A tyrosine on a β-strand of the target, an NAD(P)H-binding protein from Limosilactobacillus, meets both a strand and a helix of the 70-residue minibinder examined here. All structures and outcomes are computed rather than measured, with each edit's effect inferred from a prediction of the complex.

Target sequence: MYQRLGDATSRADLESAIKGQDIVYASLAGNVVDQAKKLVAAMDKLGVKRLIWTSSLGIYDEVPGEFGKLNTRALPGYLQTYREAADVISNSDLDYTIIRPAWLTDNNEVDYENTSFNNNEAFKGTEISRKSVAAYVVSLVNDPEKDIRDSIGVDKPGSDGNRPRREVMIANGFGPNM

Starting binder sequence: MKKVLYVSIGGYSAEDDPEAYREALDRLAKAEAEDPPTDEISDASIERLMRRLAYEHLIAVAEDQRRRRQ

A model of the two together, with the target as the first chain:
Amino acid sequence: MYQRLGDATSRADLESAIKGQDIVYASLAGNVVDQAKKLVAAMDKLGVKRLIWTSSLGIYDEVPGEFGKLNTRALPGYLQTYREAADVISNSDLDYTIIRPAWLTDNNEVDYENTSFNNNEAFKGTEISRKSVAAYVVSLVNDPEKDIRDSIGVDKPGSDGNRPRREVMIANGFGPNM
Amino acid sequence: MKKVLYVSIGGYSAEDDPEAYREALDRLAKAEAEDPPTDEISDASIERLMRRLAYEHLIAVAEDQRRRRQ
């Protein structure tokens, strides 16, 4: 039960933490654009190339139909901020993979499909279990050439629709009137 | 075996004990369940979503790496 405390906007803290690592996995909130810039700069300096960066569905306006409209309304300003951070990552020379999960569930399952930004694939499903996204991350850790320099949507097959289920909306912090 | 640094809100972790992260995830989930729901997404809501997702990833990576050390 040990966690190193640090500031993801502090270059010195990032450099100290990154030294000697093979892969950096980042899941951040707040001033994510500044955090992305500092992370890229620290990784470049230390020669650590592999970055797995967690973002969001919808940052490229890639979610079609009514679900896309709902997602945009649900995340006012956040999609733009996470898009800017993703652009910082993709404009770097790192071996990055950006992960764009659908709306998260606590279902005890691993069942996912991917959609690739590089292949111009639209985002599909509305929901994804946290364990499924974790399984995808494990696959990246174990295959260093997988999905390099791509942005990958992660969703549950068959969950396509105009909106996630009501209980999923609530679990993600949205009220019943969304 | 890859050394993975996890960068999250409020810290860094390279802990390889999945049980430690599972305990942290359980505490976070209990705290979130006690918060009243709101009609609007907030900075705190986004922070909780990203932190919770990260703990699931840490557990999965740590368990996979423990398995591979056999």

That tyrosine is Tyr25. The binder's strand pairs with the target's backbone from Asp22 to Ser27, while its second helix runs from the target's Tyr78 past Arg130 to Asn142. Each step is compared with the baseline, the best design so far.

Step 1 makes the edits S13N and T38M, and the variant shows much poorer predicted binding. Both are in binder loops: Ser13 only grazes the target, whereas Thr38 forms a backbone hydrogen bond with the target's Gly175. Methionine might disturb that pairing, but the variant cannot be placed reliably enough to tell.

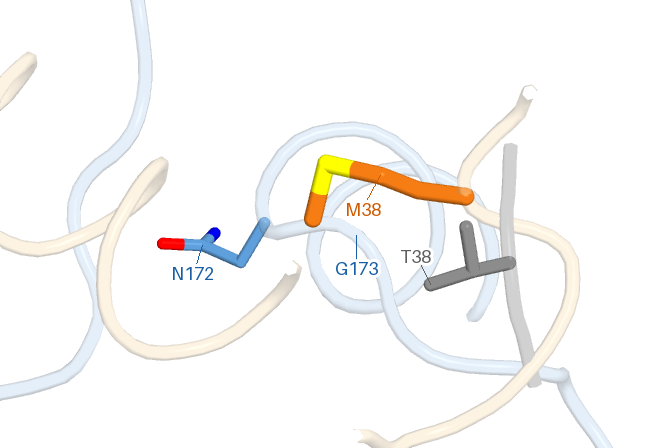
T38M near target Asn172 and Gly173, with the old side chain gray, the new one orange and target residues blue. These views use one predicted model apiece and draw its polar contacts as dashes; a bond that most other predictions lack is treated as absent in the text.

Step 2 combines K3F and I46L, and the binder is predicted to hold the target far more loosely. On the binder's strand, Lys3 touches the target's Gln21 and bonds through its backbone to Asp22 and Ile23. On the second helix, Ile46 rests against the target's Tyr78 and Tyr82. No dependable complex emerges, so either edit could be responsible.

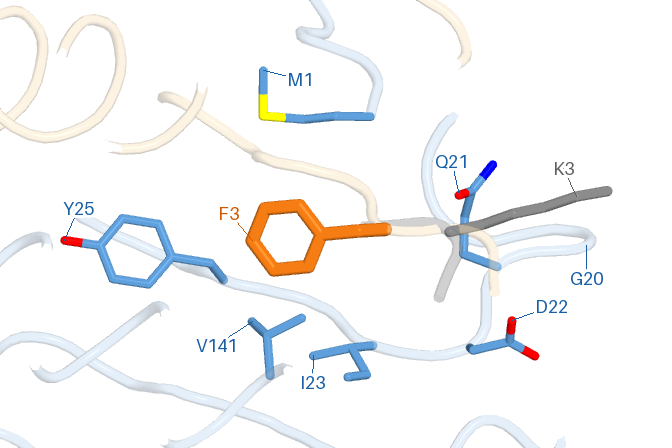
K3F among target Gln21, Asp22 and Ile23.

Step 3 tries K3L with A14T, and the bottom line is much poorer predicted binding. The binder's loop residue Ala14 only brushes the target's Gln21, and the new placement is again uncertain. Replacing Lys3 is common to this step and the previous one, suggesting that a greasy side chain is unwelcome beside the target's polar Gln21 and Asp22.

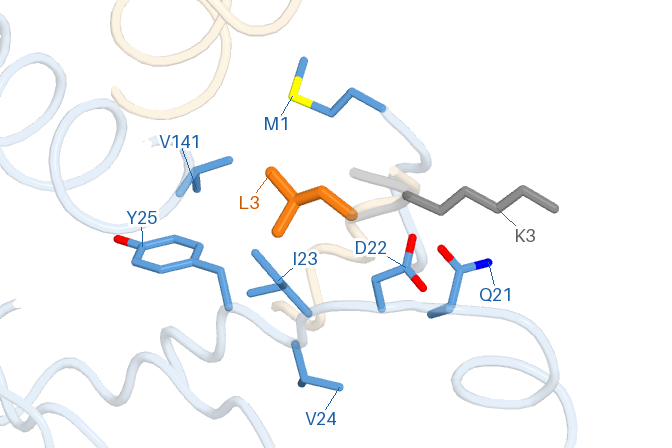
K3L beside target Gln21, Asp22 and Ile23.

Step 4 introduces M50Q and Q65N, and predicted affinity seems far lower than the baseline's. Both lie on the binder's second helix. Gln65 hardly reaches the target, but Met50 nestles among its Ser27, Leu28 and Thr54. A polar amide would plausibly fill that space less well, although no trustworthy structure shows this.

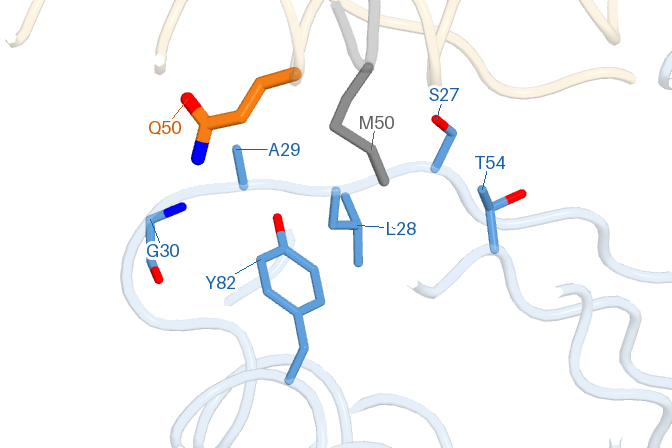
M50Q, overlaid on the earlier design's pose, near target Ser27, Leu28 and Thr54.

In step 5, S13P and H57V are predicted to strengthen binding greatly. On the binder's second helix, His57 hydrogen-bonds to the target's Tyr25 and touches Val133, Ala134 and Val137. Valine gives up the bond and Val133 but keeps the other contacts, and a compact hydrocarbon may suit this largely nonpolar patch. Pro13 only grazes the target's Arg4, yet may stiffen its loop. Nearby, the binder's Tyr6 and Ser8 gain backbone bonds to the target's Gln3 and Leu5, respectively. The credit cannot be divided, and both edits enter the baseline.

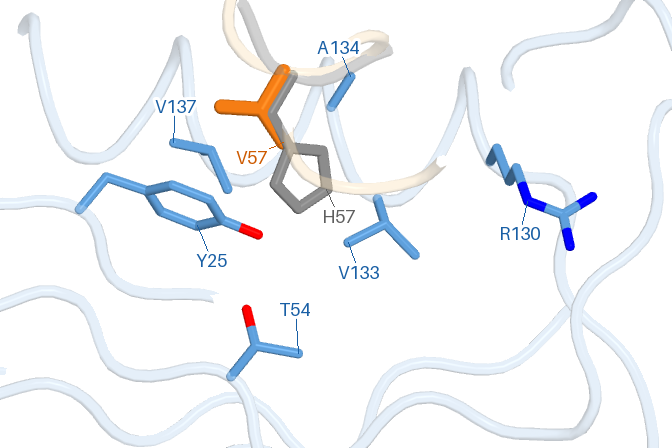
H57V among target Tyr25, Val133, Ala134 and Val137.

Step 6 pairs V7Q with E56G, and the variant shows much poorer predicted binding. In the binder's strand, Gln7 keeps the backbone bonds to the target's Tyr25 and Ser27 but loses valine's hold on Ala26 and Leu28. In the helix, Gly56 abandons glutamate's contacts with the target's Arg130 and Lys131. Lost packing, lost charge attraction and glycine's tendency to loosen helices could all contribute.

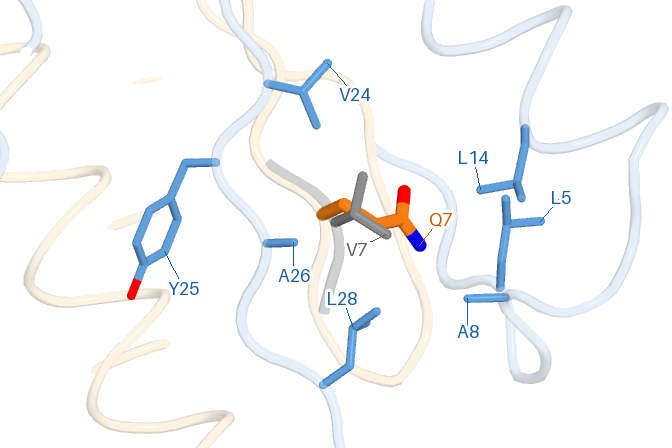
V7Q near target Tyr25, Ala26 and Leu28.

With Y6V and T38F in step 7, the binder is predicted to bind more loosely. Val6 still touches the target's Tyr25, but the strand loses the backbone bonds that Tyr6 makes to the target's Gln3 and Leu5. Thr38, which in this baseline bonds to the target's Gly173 and Gly175 and touches Phe174, becomes a phenylalanine that merely skims the glycines. Side chains, it appears, can influence whether backbones pair.

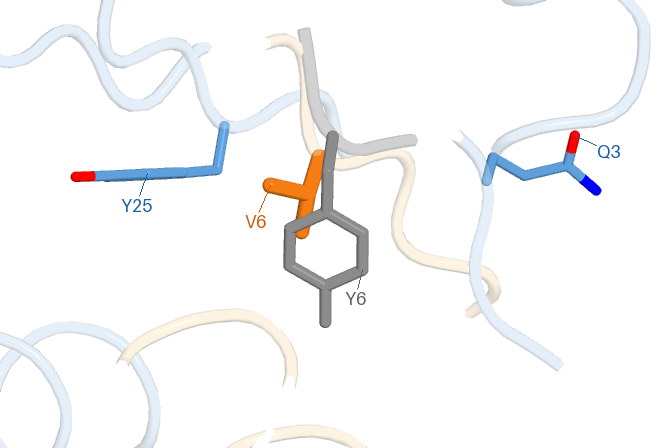
Y6V beside target Gln3 and Tyr25.

Step 8 brings K3V and D64N, and the predicted result is much poorer binding. On the binder's helix, Asn64 preserves aspartate's contact with the target's Val138 and its hydrogen bond to Asn142. Val3, however, loses all of lysine's steady contacts, and neighboring Lys2 lets go of the target's Asp22 and Ile23. Suspicion again falls on a hydrophobic residue at position 3, though it is never tested alone.

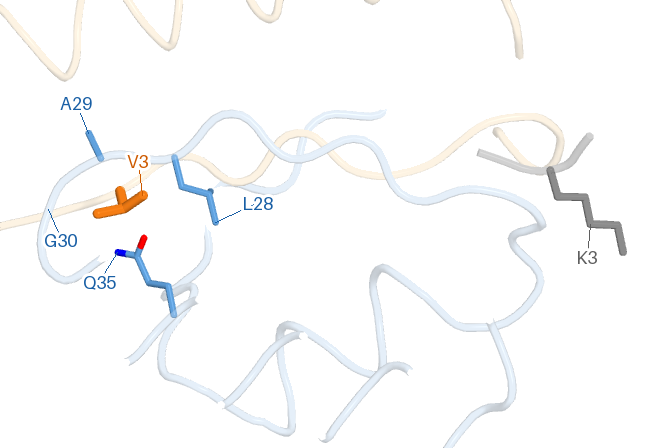
K3V, with the old binder overlaid on the new pose, near target Leu28, Ala29 and Gln35.

Step 9 makes V7A and T38F, and modelled affinity seems lower than the baseline's. The binder's Ala7 retains the target's Tyr25 and Ala26 but loses Leu28 and the backbone bond to Ser27. Phe38 touches the target's Gly173, again without threonine's bonds. Since neither alanine nor glutamine maintains the Leu28 contact, position 7 appears to need both bulk and nonpolar character.

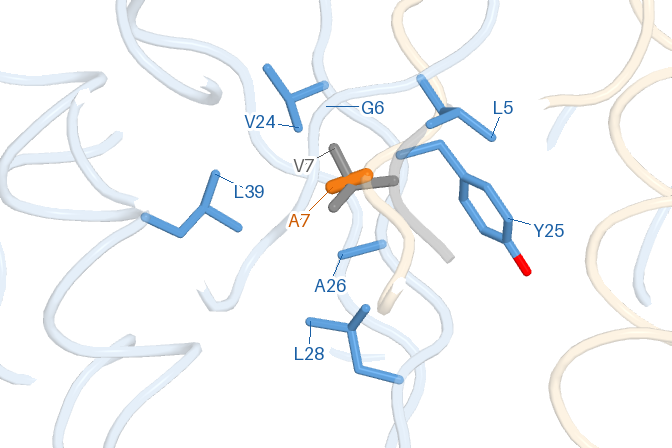
V7A near target Tyr25, Ala26 and Leu28.

In step 10, A20K and A54L are predicted to strengthen binding. On the binder's second helix, Ala54 scarcely reaches the target's Tyr25 and Ser27, whereas leucine settles against both, plausibly filling a gap. On the first helix, Lys20 reaches the target's Met1, where alanine has no steady partner. The binder's Ile9 also regains the target's Leu28, and Tyr12 picks up Asp13 and Leu14. Either edit may help, and both join the baseline.

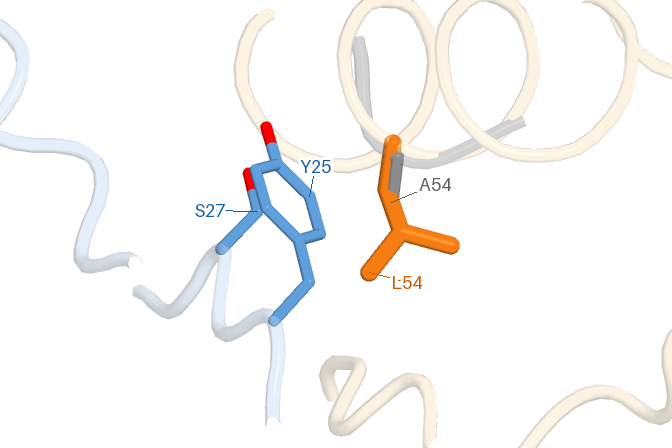
A54L beside target Tyr25 and Ser27.

Step 11 tries A29I and P37L, and the variant shows much poorer predicted binding. Ala29, on the binder's first helix, just brushes the target's Asp106, and the loop residue Pro37 skims its Gly173 to Gly175. Neither replacement makes steady contact, and the gains at the binder's Ile9 and Tyr12 disappear. Such faint original contacts do not explain so large a drop, which may reflect a change in the binder's own shape.

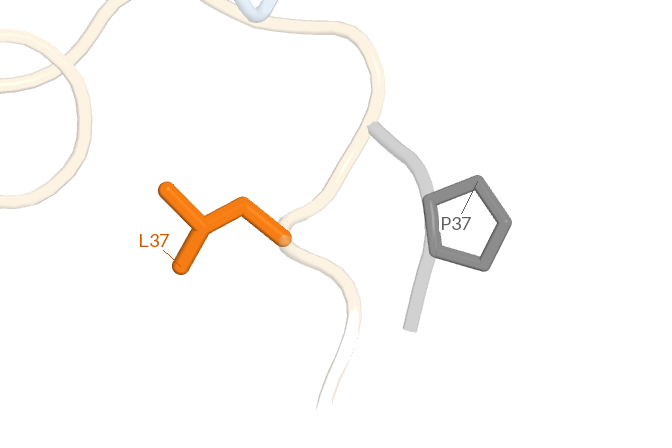
P37L, with the old binder overlaid on the new pose and no target residue close enough to be drawn.

With M50Q and E56Q in step 12, the binder is expected to bind more loosely. Its Gln50 hydrogen-bonds to the target's Ser27 and the backbone of Leu28, but loses methionine's close fit against those residues and Thr54. Gln56 still touches the target's Arg130 and Lys131, without a charge to attract them. New hydrogen bonds apparently do not repay the lost packing, the lost charge, or both.

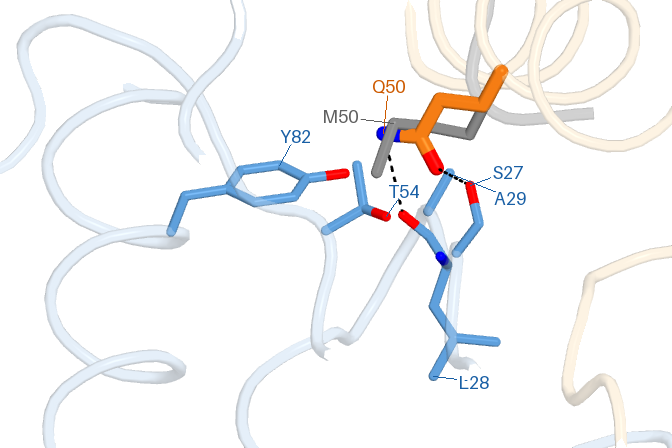
M50Q among target Ser27, Leu28 and Thr54.

Step 13 introduces E40D and R68H, and the bottom line is poorer predicted binding. In the binder's loop, Asp40 keeps glutamate's contact with the target's Pro76 and adds Ala74. At the helix end, His68 loses arginine's contact with the target's Asn142. The binder's Val7 and Ile9 also slip off the target's Leu28, a distant change that the edited contacts do not explain.

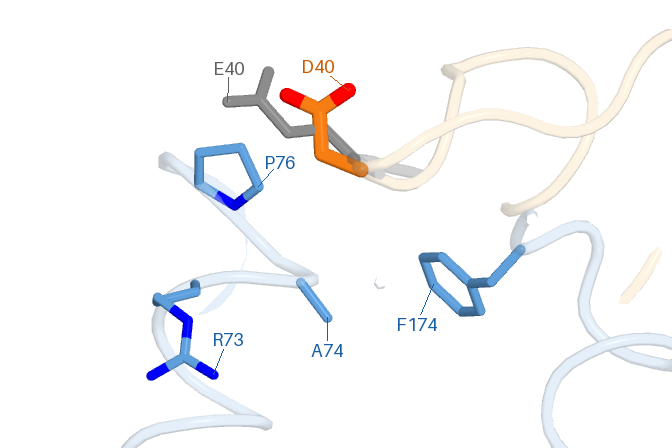
E40D near target Ala74 and Pro76.

Step 14 combines Y12E and L54F, and predicted affinity seems about the same as the baseline's. The binder's Tyr12 spreads across the target's Leu5, Gly6, Asp13, Leu14 and Ala17 and bonds to the backbone of Asp7, while glutamate keeps only Leu5. Phe54 retains leucine's partners and adds the target's Leu5. The larger ring may offset the loss, or Tyr12 may matter less than its contacts suggest. The baseline stays.

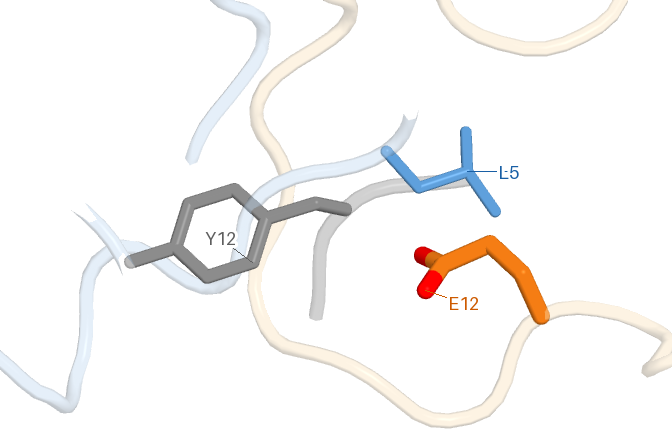
Y12E, with the old binder overlaid on the new pose, beside target Leu5.

In step 15, L53V and R68Q are predicted to leave binding essentially unchanged. On the binder's second helix, Val53 keeps the target's Val133 but loses Leu104 and Arg130, while Gln68 turns arginine's contact with Asn142 into a hydrogen bond. The edits may be individually mild or may cancel out, and neither is kept.

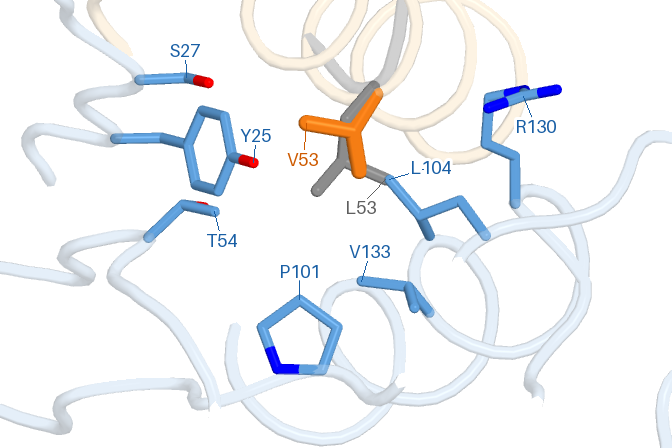
L53V near target Leu104, Arg130 and Val133.

The best design overall is that of step 10, carrying S13P, A20K, A54L and H57V. It is predicted to bind far better than the start, with a confidently modelled interface.

Final binder sequence: MKKVLYVSIGGYPAEDDPEKYREALDRLAKAEAEDPPTDEISDASIERLMRRLLYEVLIAVAEDQRRRRQ

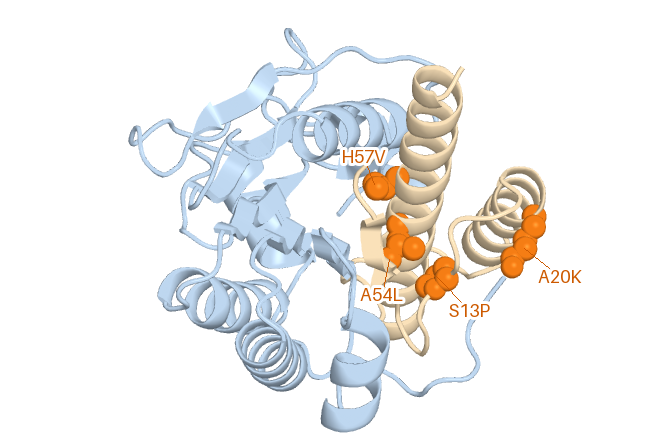
The final complex, target pale blue and binder pale orange, with side chains that differ from the start as orange spheres.

Although every edit was tested with a partner, the predictions favor a consistent arrangement. A binder strand pairs with the target's Asp22 to Ser27, with lysine at position 3, tyrosine at 6 and valine at 7. Beside it, the helix presents nonpolar side chains: methionine at 50 against the target's Leu28 and Thr54, leucine or perhaps phenylalanine at 54 against Tyr25 and Ser27, and valine at 57 against Tyr25, Ala134 and Val137. The favored designs also keep Glu56 near the target's Arg130 and Lys131, Thr38 along its Gly173 to Gly175, and proline at 13, with Pro37 unchanged.

The predictions disfavor hydrophobic residues at binder position 3, smaller or polar ones at 7, bulky ones at 38, glutamine at 50 and removal of the charge at 56. Positions 12 and 53 look more forgiving, and 68 accepts glutamine, at least in the pairs tried.